A serine on a β-strand sits at the centre of this site, offering both its backbone and its hydroxyl for hydrogen bonding. It belongs to the target, a MoaD/ThiS family protein from Solirubrobacterales, and the binder is a nanobody of 126 residues. Every structure and every effect on binding described here is computed, not measured.

Target sequence: MIHVRVRLGVGLARLAPAPVVSLDLPDDATVADALASLGAAQPDLAGPLHSALPVVGGEHAHRGRPLASGDEVALLMPISGGT

Starting nanobody: QVQLQESGGGLVQAGGSLRLSCAASGGTFSIASAAWFRQAPGKAREFAAGIDWSDGKTDYEDSVKGRFTISRDNAKNTMYLQMNSLKPEDTAVYYCAASEIFIVNLRSFEEDYDYWGKGTQVTVSS

Computed backbone of the complex, before any changes:
């Protein structure tokens, strides 16, 4: 099992008990697996997670990207052009 | 600063019961996950019971399952450990722990718990 933290952006954090979530995942887990585990633990997030932009190591991460123990996945919501 | 304080420890005969309390005070603190850990003499500190503060879901170490019950009172920022059918091997210092992180697997990683009490001794005589 690997230990992964997910940091929820403001729009997502309102749907969870806390803005940071700690997950146990299989050794071969990907970003997609982390999001699936999070959505199972917090069903209110399952829908919004489809629109989230994962960030690992300061870079946007493909959902197929493998994770390692100690990784943090930040989940951002896309921002339309703004003022 | 947030402080956790355990109470309710003591000496009890095997087969007896104790109820531990853990009160949180000080500062702006939103509990998301909480647990009881225990440390027997000469051993590493181990998870005993945990609770998800939002929905009340619990998890237990196998050796205490069915004998220990964790609960919480959101209004008082207090959690409890009811310990029944106590055995000499339950003798340990019991620590309450809490986190502002939502910990999906409550027993997986001790380092996810940022706040700790000083511990209360539980001694079970044969």
């Amino acid at each position: 099992m690997i230990h992964v933290r997910v940091r929820l952006g403001v729009g997502l954090a309102r749907l969870a008990p806390a803005p940071v979530v700690s997950l146990d995942l299989p050794d071969d887990a990907t970003v997609a697996d982390a999001l699936a585990s999070l959505g199972a633990a917090q069903p209110d997030l399952a829908g919004p997670l489809h629109s989230a932009l994962p960030v690992v190591g300061g870079e946007h991460a493909h959902r197929g990207r493998p994770l390692a123990s100690g990784d943090e996945v930040a989940l951002l919501m896309p921002i339309s052009g703004g003022t | 600063q947030v402080q956790l304080q355990e109470s309710g420890g003591g000496l009890v005969q095997a087969g007896g019961s104790l109820r531990l309390s853990c009160a949180a005070s000080g500062g702006t603190f939103s509990i998301a996950s909480a647990a009881w850990f225990r440390q027997a003499p000469g051993k590493a500190r181990e998870f005993a019971a945990g609770i998800d503060w939002s929905d009340g879901k619990t998890d237990y170490e196998d050796s205490v399952k069915g004998r220990f019950t964790i609960s919480r009172d959101n209004a008082k920022n207090t959690m409890y450990l009811q310990m029944n059918s106590l055995k000499p091997e339950d003798t340990a210092v019991y620590y309450c722990a809490a986190s502002e992180i939502f910990i999906v697997n409550l027993r997986s990683f001790e380092e996810d718990y940022d706040y700790w009490g000083k511990g209360t001794q539980v001694t079970v005589s044969s």

Numbering is sequential along each chain, with no antibody scheme applied. The serine is target Ser22, in the strand running from Val20 to Asp24. Nearby on the target are His3 and Arg5 on another strand, Pro17, Ala18 and Gln42 in loops, and Ala41 in a helix. The nanobody meets this surface mainly through CDR3, where Phe102 and Val104 pair their backbones with the target's Val20–Ser22 stretch. The starting design is the first running best.

Trial 1 makes two CDR3 substitutions, Phe109→Thr and Asp112→Gln, and with them the binder is predicted to bind the target far less avidly. Before the change, Phe109 rests against target His3, while Asp112 hydrogen-bonds to target His3 and Ser22 and forms a salt bridge with Arg5. The variant cannot be placed reliably, so there are no new contacts to read. An aromatic ring and a charge disappear together, and their effects cannot be separated.

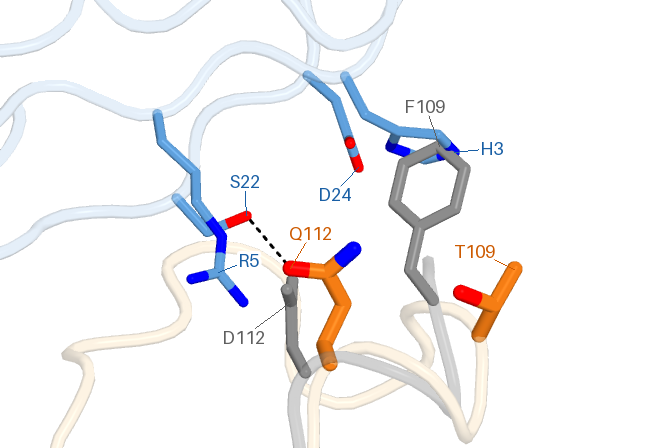
Phe109→Thr and Asp112→Gln near target His3, Arg5, Ser22 and Asp24, with old side chains in gray, new ones in orange and target residues in blue. Only one of the repeated predictions is pictured each time, with dashes for its possible hydrogen bonds; the discussion ignores those that don't recur across predictions.

Trial 2 introduces Ala32→Leu into CDR1, a large setback for predicted binding. The alanine only grazes target Ala18, and with leucine no dependable complex emerges. There may be room for little more than a methyl group beside this target loop.

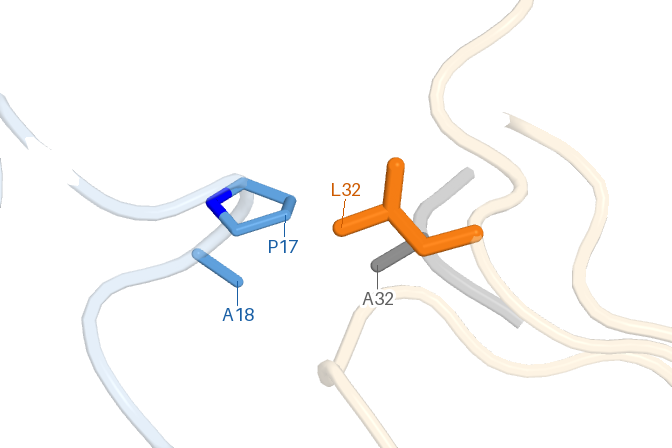
Ala32→Leu beside target Pro17 and Ala18.

Trial 3 combines Ala32→Met with Ser54→Val in CDR2, and for computed binding the pair is very harmful. Ala32 lies near target Ala18 and Ser54 leans on target Pro17, so both substitutions add bulk by the same loop. The binding mode again becomes uncertain. Crowding is plausible, though either substitution could be responsible.

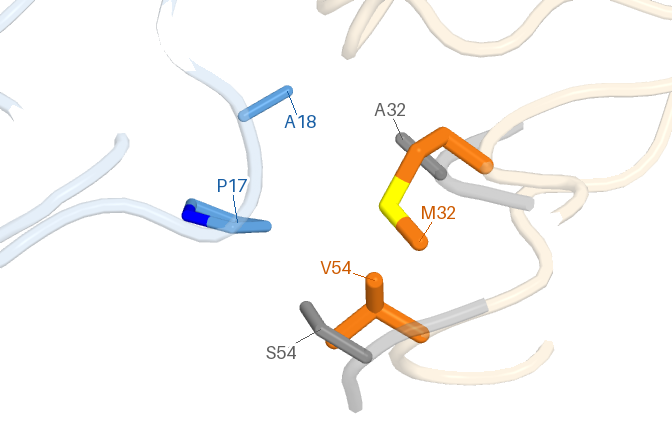
Ala32→Met and Ser54→Val with target Pro17 and Ala18.

Trial 4 assesses Val104→Thr with Phe109→Leu, and the variant is predicted to bind less strongly than the running best. Thr104 keeps valine's backbone pairing with target Ser22 and its contact with Leu23 and Ala41, and adds a hydrogen bond to the Ser22 backbone. Leu109 still lies against target His3. The extra bond brings no net gain, perhaps because a hydroxyl is costly to bury among nonpolar neighbours, but the leucine may also contribute.

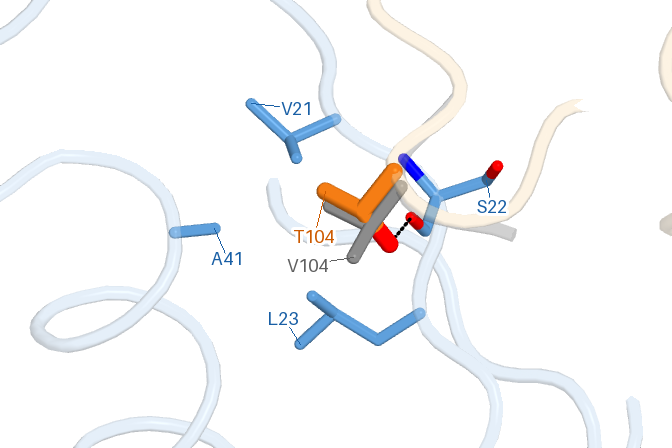
Val104→Thr among target Val21, Ser22, Leu23 and Ala41.

Trial 5 pairs Ile101→Thr with Ser108→Asp, and the modelled binder may well hold the target less avidly. Ile101 spreads across target Arg5, Val20, Val21 and Ser22, and Ser108 hydrogen-bonds to target Asp24. The variant has no trustworthy placement. Threonine offers less nonpolar surface and aspartate could repel Asp24, so both are suspects.

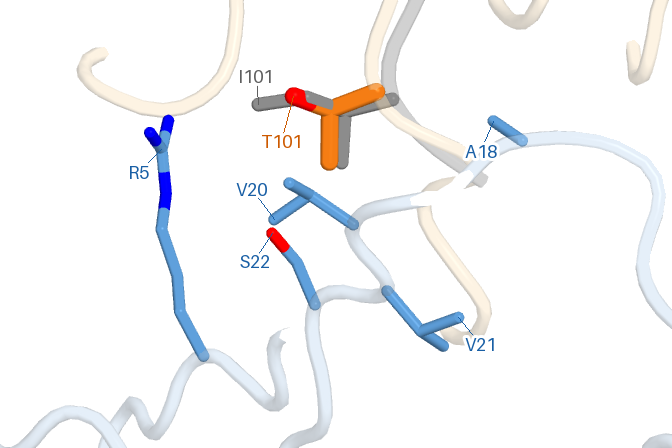
Ile101→Thr with target Arg5, Ala18, Val20, Val21 and Ser22.

Trial 6 introduces Asp52→Arg in CDR2 and Phe102→Leu in CDR3, together an improvement for predicted binding. Position 52 makes no lasting contact with the target as either residue. Leu102 does what phenylalanine did, nestling against target Pro17, Val21 and Gln42 while its backbone bonds to Val20 and Ser22. Binder Ile103 eases away from Ser22. Leucine may fit more comfortably, or the charge reversal may act indirectly, but the contacts do not settle it. Both substitutions are carried forward.

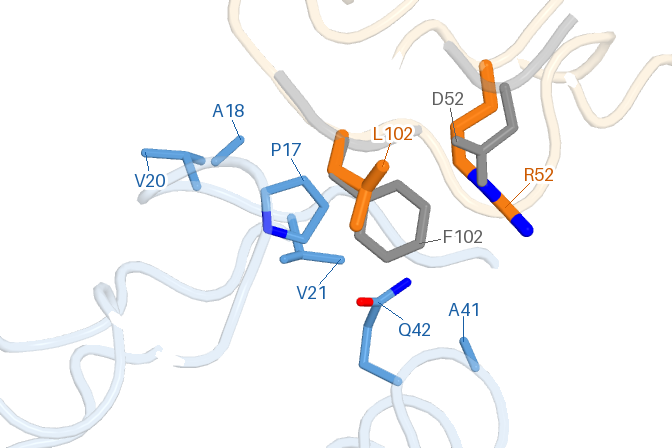
Asp52→Arg and Phe102→Leu with target Pro17, Ala18, Val20, Val21, Ala41 and Gln42.

Trial 7 makes Phe109→Tyr, which is essentially inconsequential for computed binding. Either ring rests on target His3, and the added hydroxyl picks up no hydrogen bond to the target. The running best keeps phenylalanine.

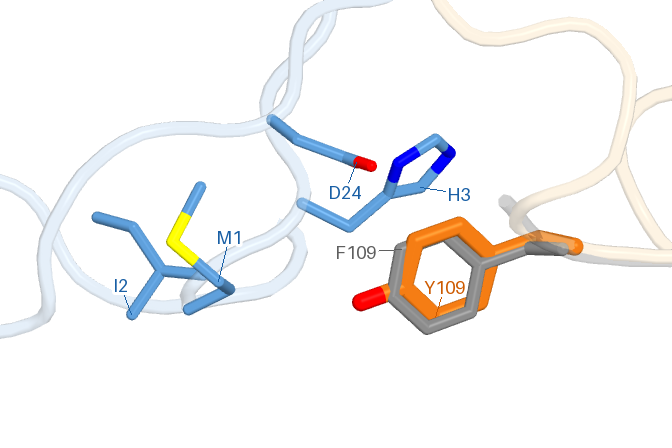
Phe109→Tyr near target Met1, Ile2, His3 and Asp24.

Trial 8 assesses Ile103→Thr, and the variant is expected to bind much less strongly than the running best. Ile103 only brushes target Ser22, yet without it the complex cannot be modelled with confidence. So slight a contact does not explain the loss. Lying between the strand-pairing residues 102 and 104, the isoleucine may help hold CDR3 in shape.

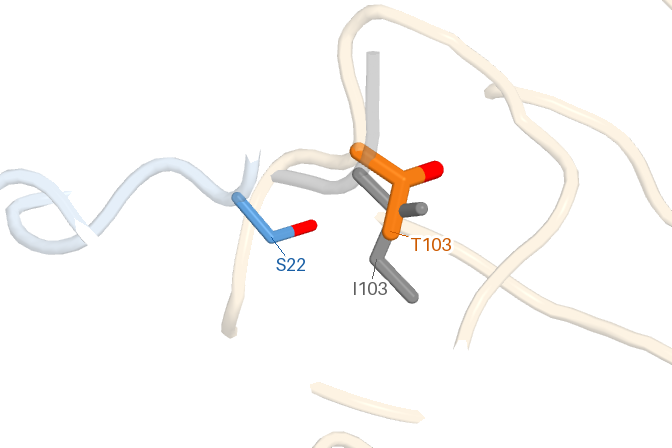
Ile103→Thr beside target Ser22.

Trial 9 joins Leu102→Tyr to Ile103→Ser, and with them the binder is predicted to bind less avidly. Tyr102 preserves the backbone pairing and the contacts with target Pro17 and Val21 but loses Gln42, while Ser103 stays marginal to target Ser22. Binder Asn105 and Ser108 give up their earlier hydrogen bonds to target Asp24, and Asn105 bonds to its backbone instead. Binder Ser54 leaves Pro17, and Asp112 settles against His3. The interface appears to shift as a whole, in response to either substitution or both.

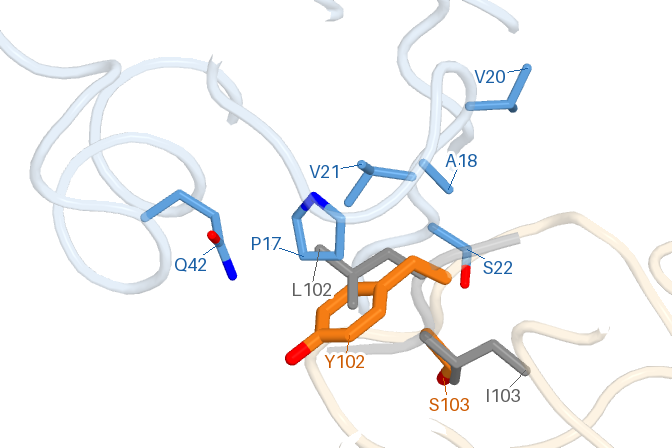
Leu102→Tyr and Ile103→Ser with target Pro17, Ala18, Val20, Val21, Ser22 and Gln42.

Trial 10 introduces Phe109→Ala, an improvement for modelled binding. Alanine scarcely reaches target His3, but binder Asp112 now lies against that histidine as well as hydrogen-bonding to it. The ring is evidently dispensable, and removing it may let the neighbouring part of CDR3 sit closer. Ala109 joins the running best.

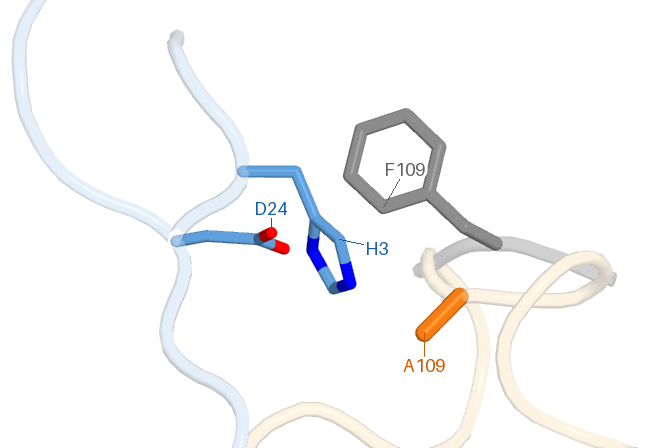
Phe109→Ala near target His3 and Asp24.

Trial 11 combines Ile103→Val with Asp112→Gly, which is very harmful for predicted binding. Valine trims a side chain that hardly meets target Ser22. Glycine removes the one that engages target His3, Arg5 and Ser22, and it makes the backbone more flexible. No reliable arrangement is found, and the blame cannot be divided.

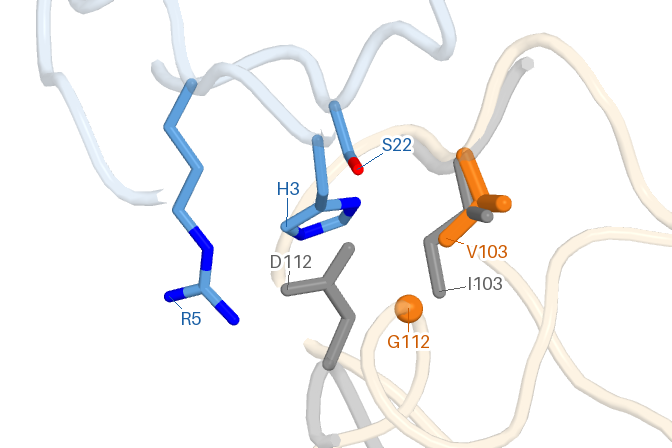
Ile103→Val and Asp112→Gly with target His3, Arg5 and Ser22.

Trial 12 assesses Leu102→Met with Ser108→Asp, and the variant is computed to bind less strongly than the running best. Met102 retains the backbone bonds and the contacts with target Pro17 and Val21, and also reaches Gln42. At position 108, a hydrogen bond to target Asp24 gives way to two negative charges close together. That repulsion is the likelier cause and would also fit trial 5, although Asp108 is not tested alone.

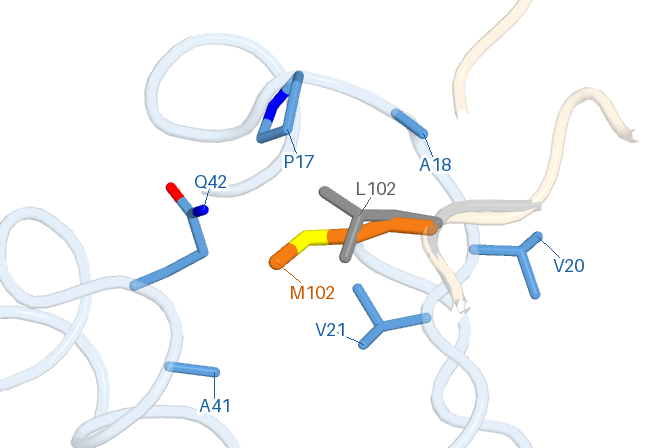
Leu102→Met with target Pro17, Ala18, Val20, Val21, Ala41 and Gln42.

Trial 13 makes Ala109→Asp and Asp112→Gln, and the modelled binder may well hold the target more avidly. Asp109 lies against target His3 and hydrogen-bonds to it, where alanine was almost out of reach. Gln112 keeps the contact with His3 and the bond to target Ser22, but gives up the bond to His3 and the salt bridge with Arg5. Binder Glu111 also loses a contact with His3. In effect, the carboxylate serving the histidine moves from 112 to 109. Gln112 was also present in trial 1, so its value may depend on its neighbours. Both substitutions are carried forward.

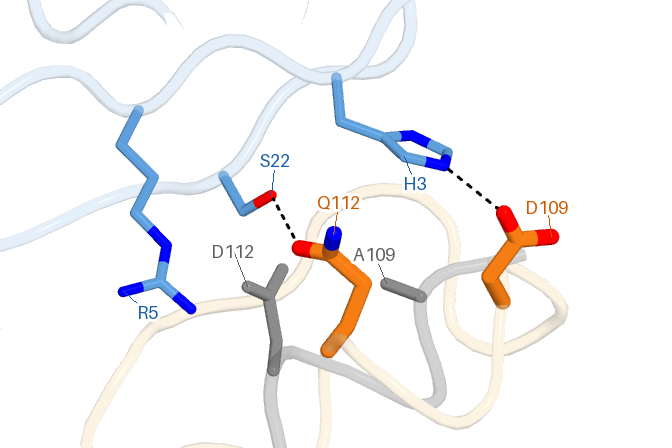
Ala109→Asp and Asp112→Gln with target His3, Arg5 and Ser22.

Trial 14 introduces the reversion Gln112→Asp, a setback for predicted binding. Asp112 recovers its salt bridge with target Arg5 and its hydrogen bond to His3, but binder Asp109 loses its own bond to that histidine. The two carboxylates may compete for His3 or repel each other. With Asp109 present, the predictions prefer neutral glutamine even at the price of a salt bridge.

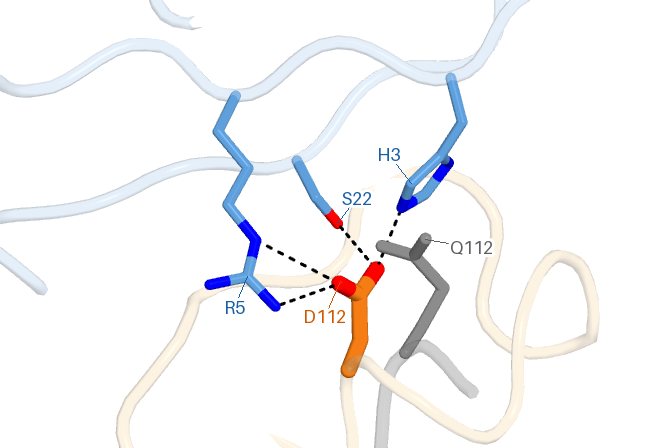
Gln112→Asp with target His3, Arg5 and Ser22.

Trial 15 makes Glu111→Pro in CDR3, which is very harmful for computed binding. Neither residue keeps up a contact with the target, and binder Gln112 even gains a hydrogen bond to target His3, so the contacts do not explain the loss. Proline restricts the backbone and lacks an amide hydrogen, which could strain the loop between positions 109 and 112.

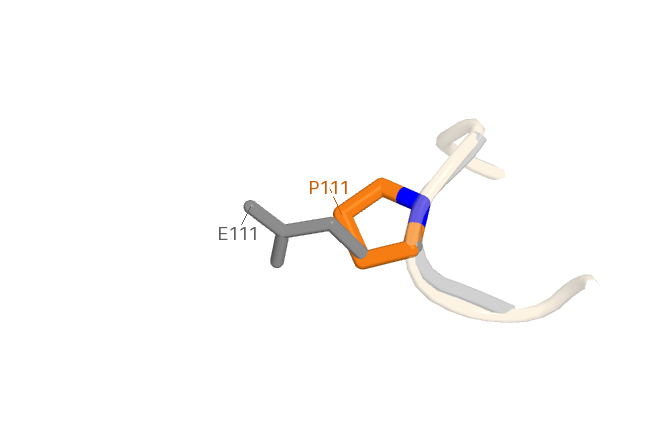
Glu111→Pro, with no target residue near enough to be drawn.

Trial 16 assesses Ile103→Thr in the updated background, and the variant is predicted to bind far less strongly than the running best. As in trial 8, a faint contact with target Ser22 gives way to a complex with no reliable placement. The repetition supports a structural role for this isoleucine.

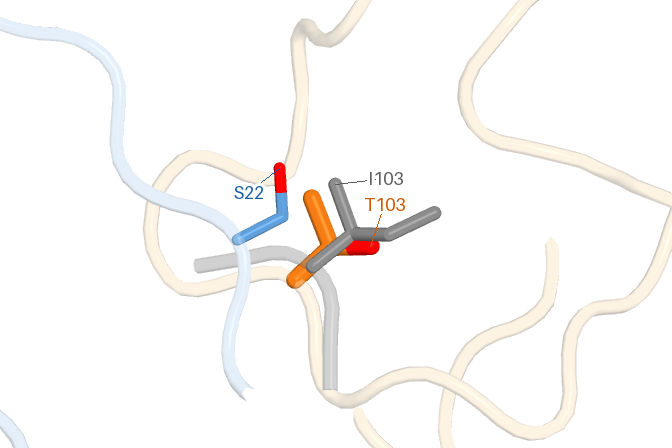
Ile103→Thr next to target Ser22.

Trial 17 makes Ser54→Leu, and with it the binder is expected to bind much less avidly. Leucine touches target Pro17 just as serine does, so the contacts offer no clear cause. Together with the valine of trial 3, it suggests that this CDR2 position suits a small polar residue better than a bulky nonpolar one.

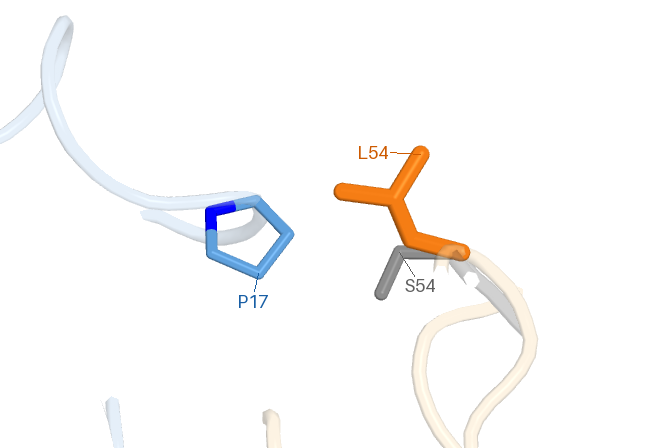
Ser54→Leu beside target Pro17.

Trial 18 introduces Ala34→Met into CDR1, a large setback for modelled binding. Neither side chain has a persistent contact with the target, so any effect is presumably indirect. The longer methionine may disturb the nanobody's own packing beneath its binding loops.

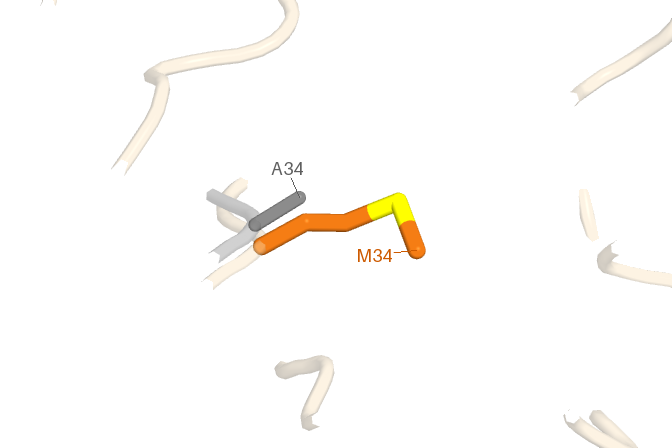
Ala34→Met, with no target residue close enough to be shown.

The best design overall is the one from trial 13, which differs from the start by Asp52→Arg, Phe102→Leu, Phe109→Asp and Asp112→Gln. It is predicted to bind far better than the starting nanobody, and its interface is modelled with confidence.

Final nanobody: QVQLQESGGGLVQAGGSLRLSCAASGGTFSIASAAWFRQAPGKAREFAAGIRWSDGKTDYEDSVKGRFTISRDNAKNTMYLQMNSLKPEDTAVYYCAASEILIVNLRSDEEQYDYWGKGTQVTVSS

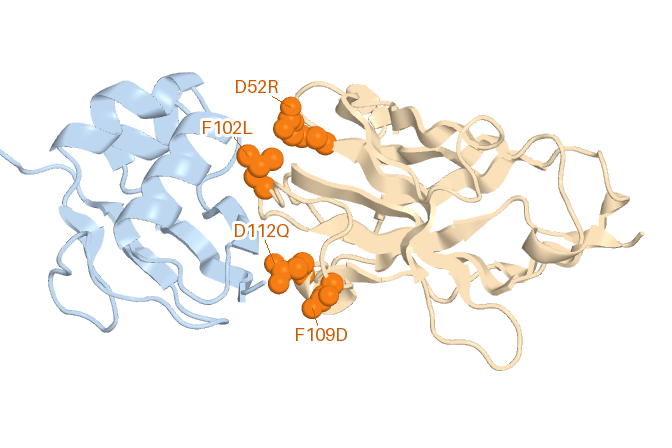
The whole final complex, with the target in pale blue, the binder in pale orange and the side chains that differ from the start as orange spheres.

For this target, the predictions favor a CDR3 that pairs its backbone with target Val20 and Ser22 through positions 102 and 104. Aliphatic side chains line that stretch: Ile101 across target Arg5 and Val20–Ser22, Leu102 against Pro17, Val21 and Gln42, and Val104 against Leu23 and Ala41. Ile103 is best kept despite its slight contact. Target Asp24 suits neutral hydrogen-bond donors, here Asn105 and Ser108. Target His3 is best served by Asp109 alongside a neutral Gln112, which also bonds to Ser22. Arg52 belongs to the favored design, though its own contribution is unknown.

The predictions disfavor added bulk at binder positions 32, 34 and 54, threonine at 103, proline at 111, and aspartates at both 109 and 112. On the weaker evidence of paired substitutions, they also disfavor polar residues at 101 and 104, glycine at 112, and a negative charge facing target Asp24.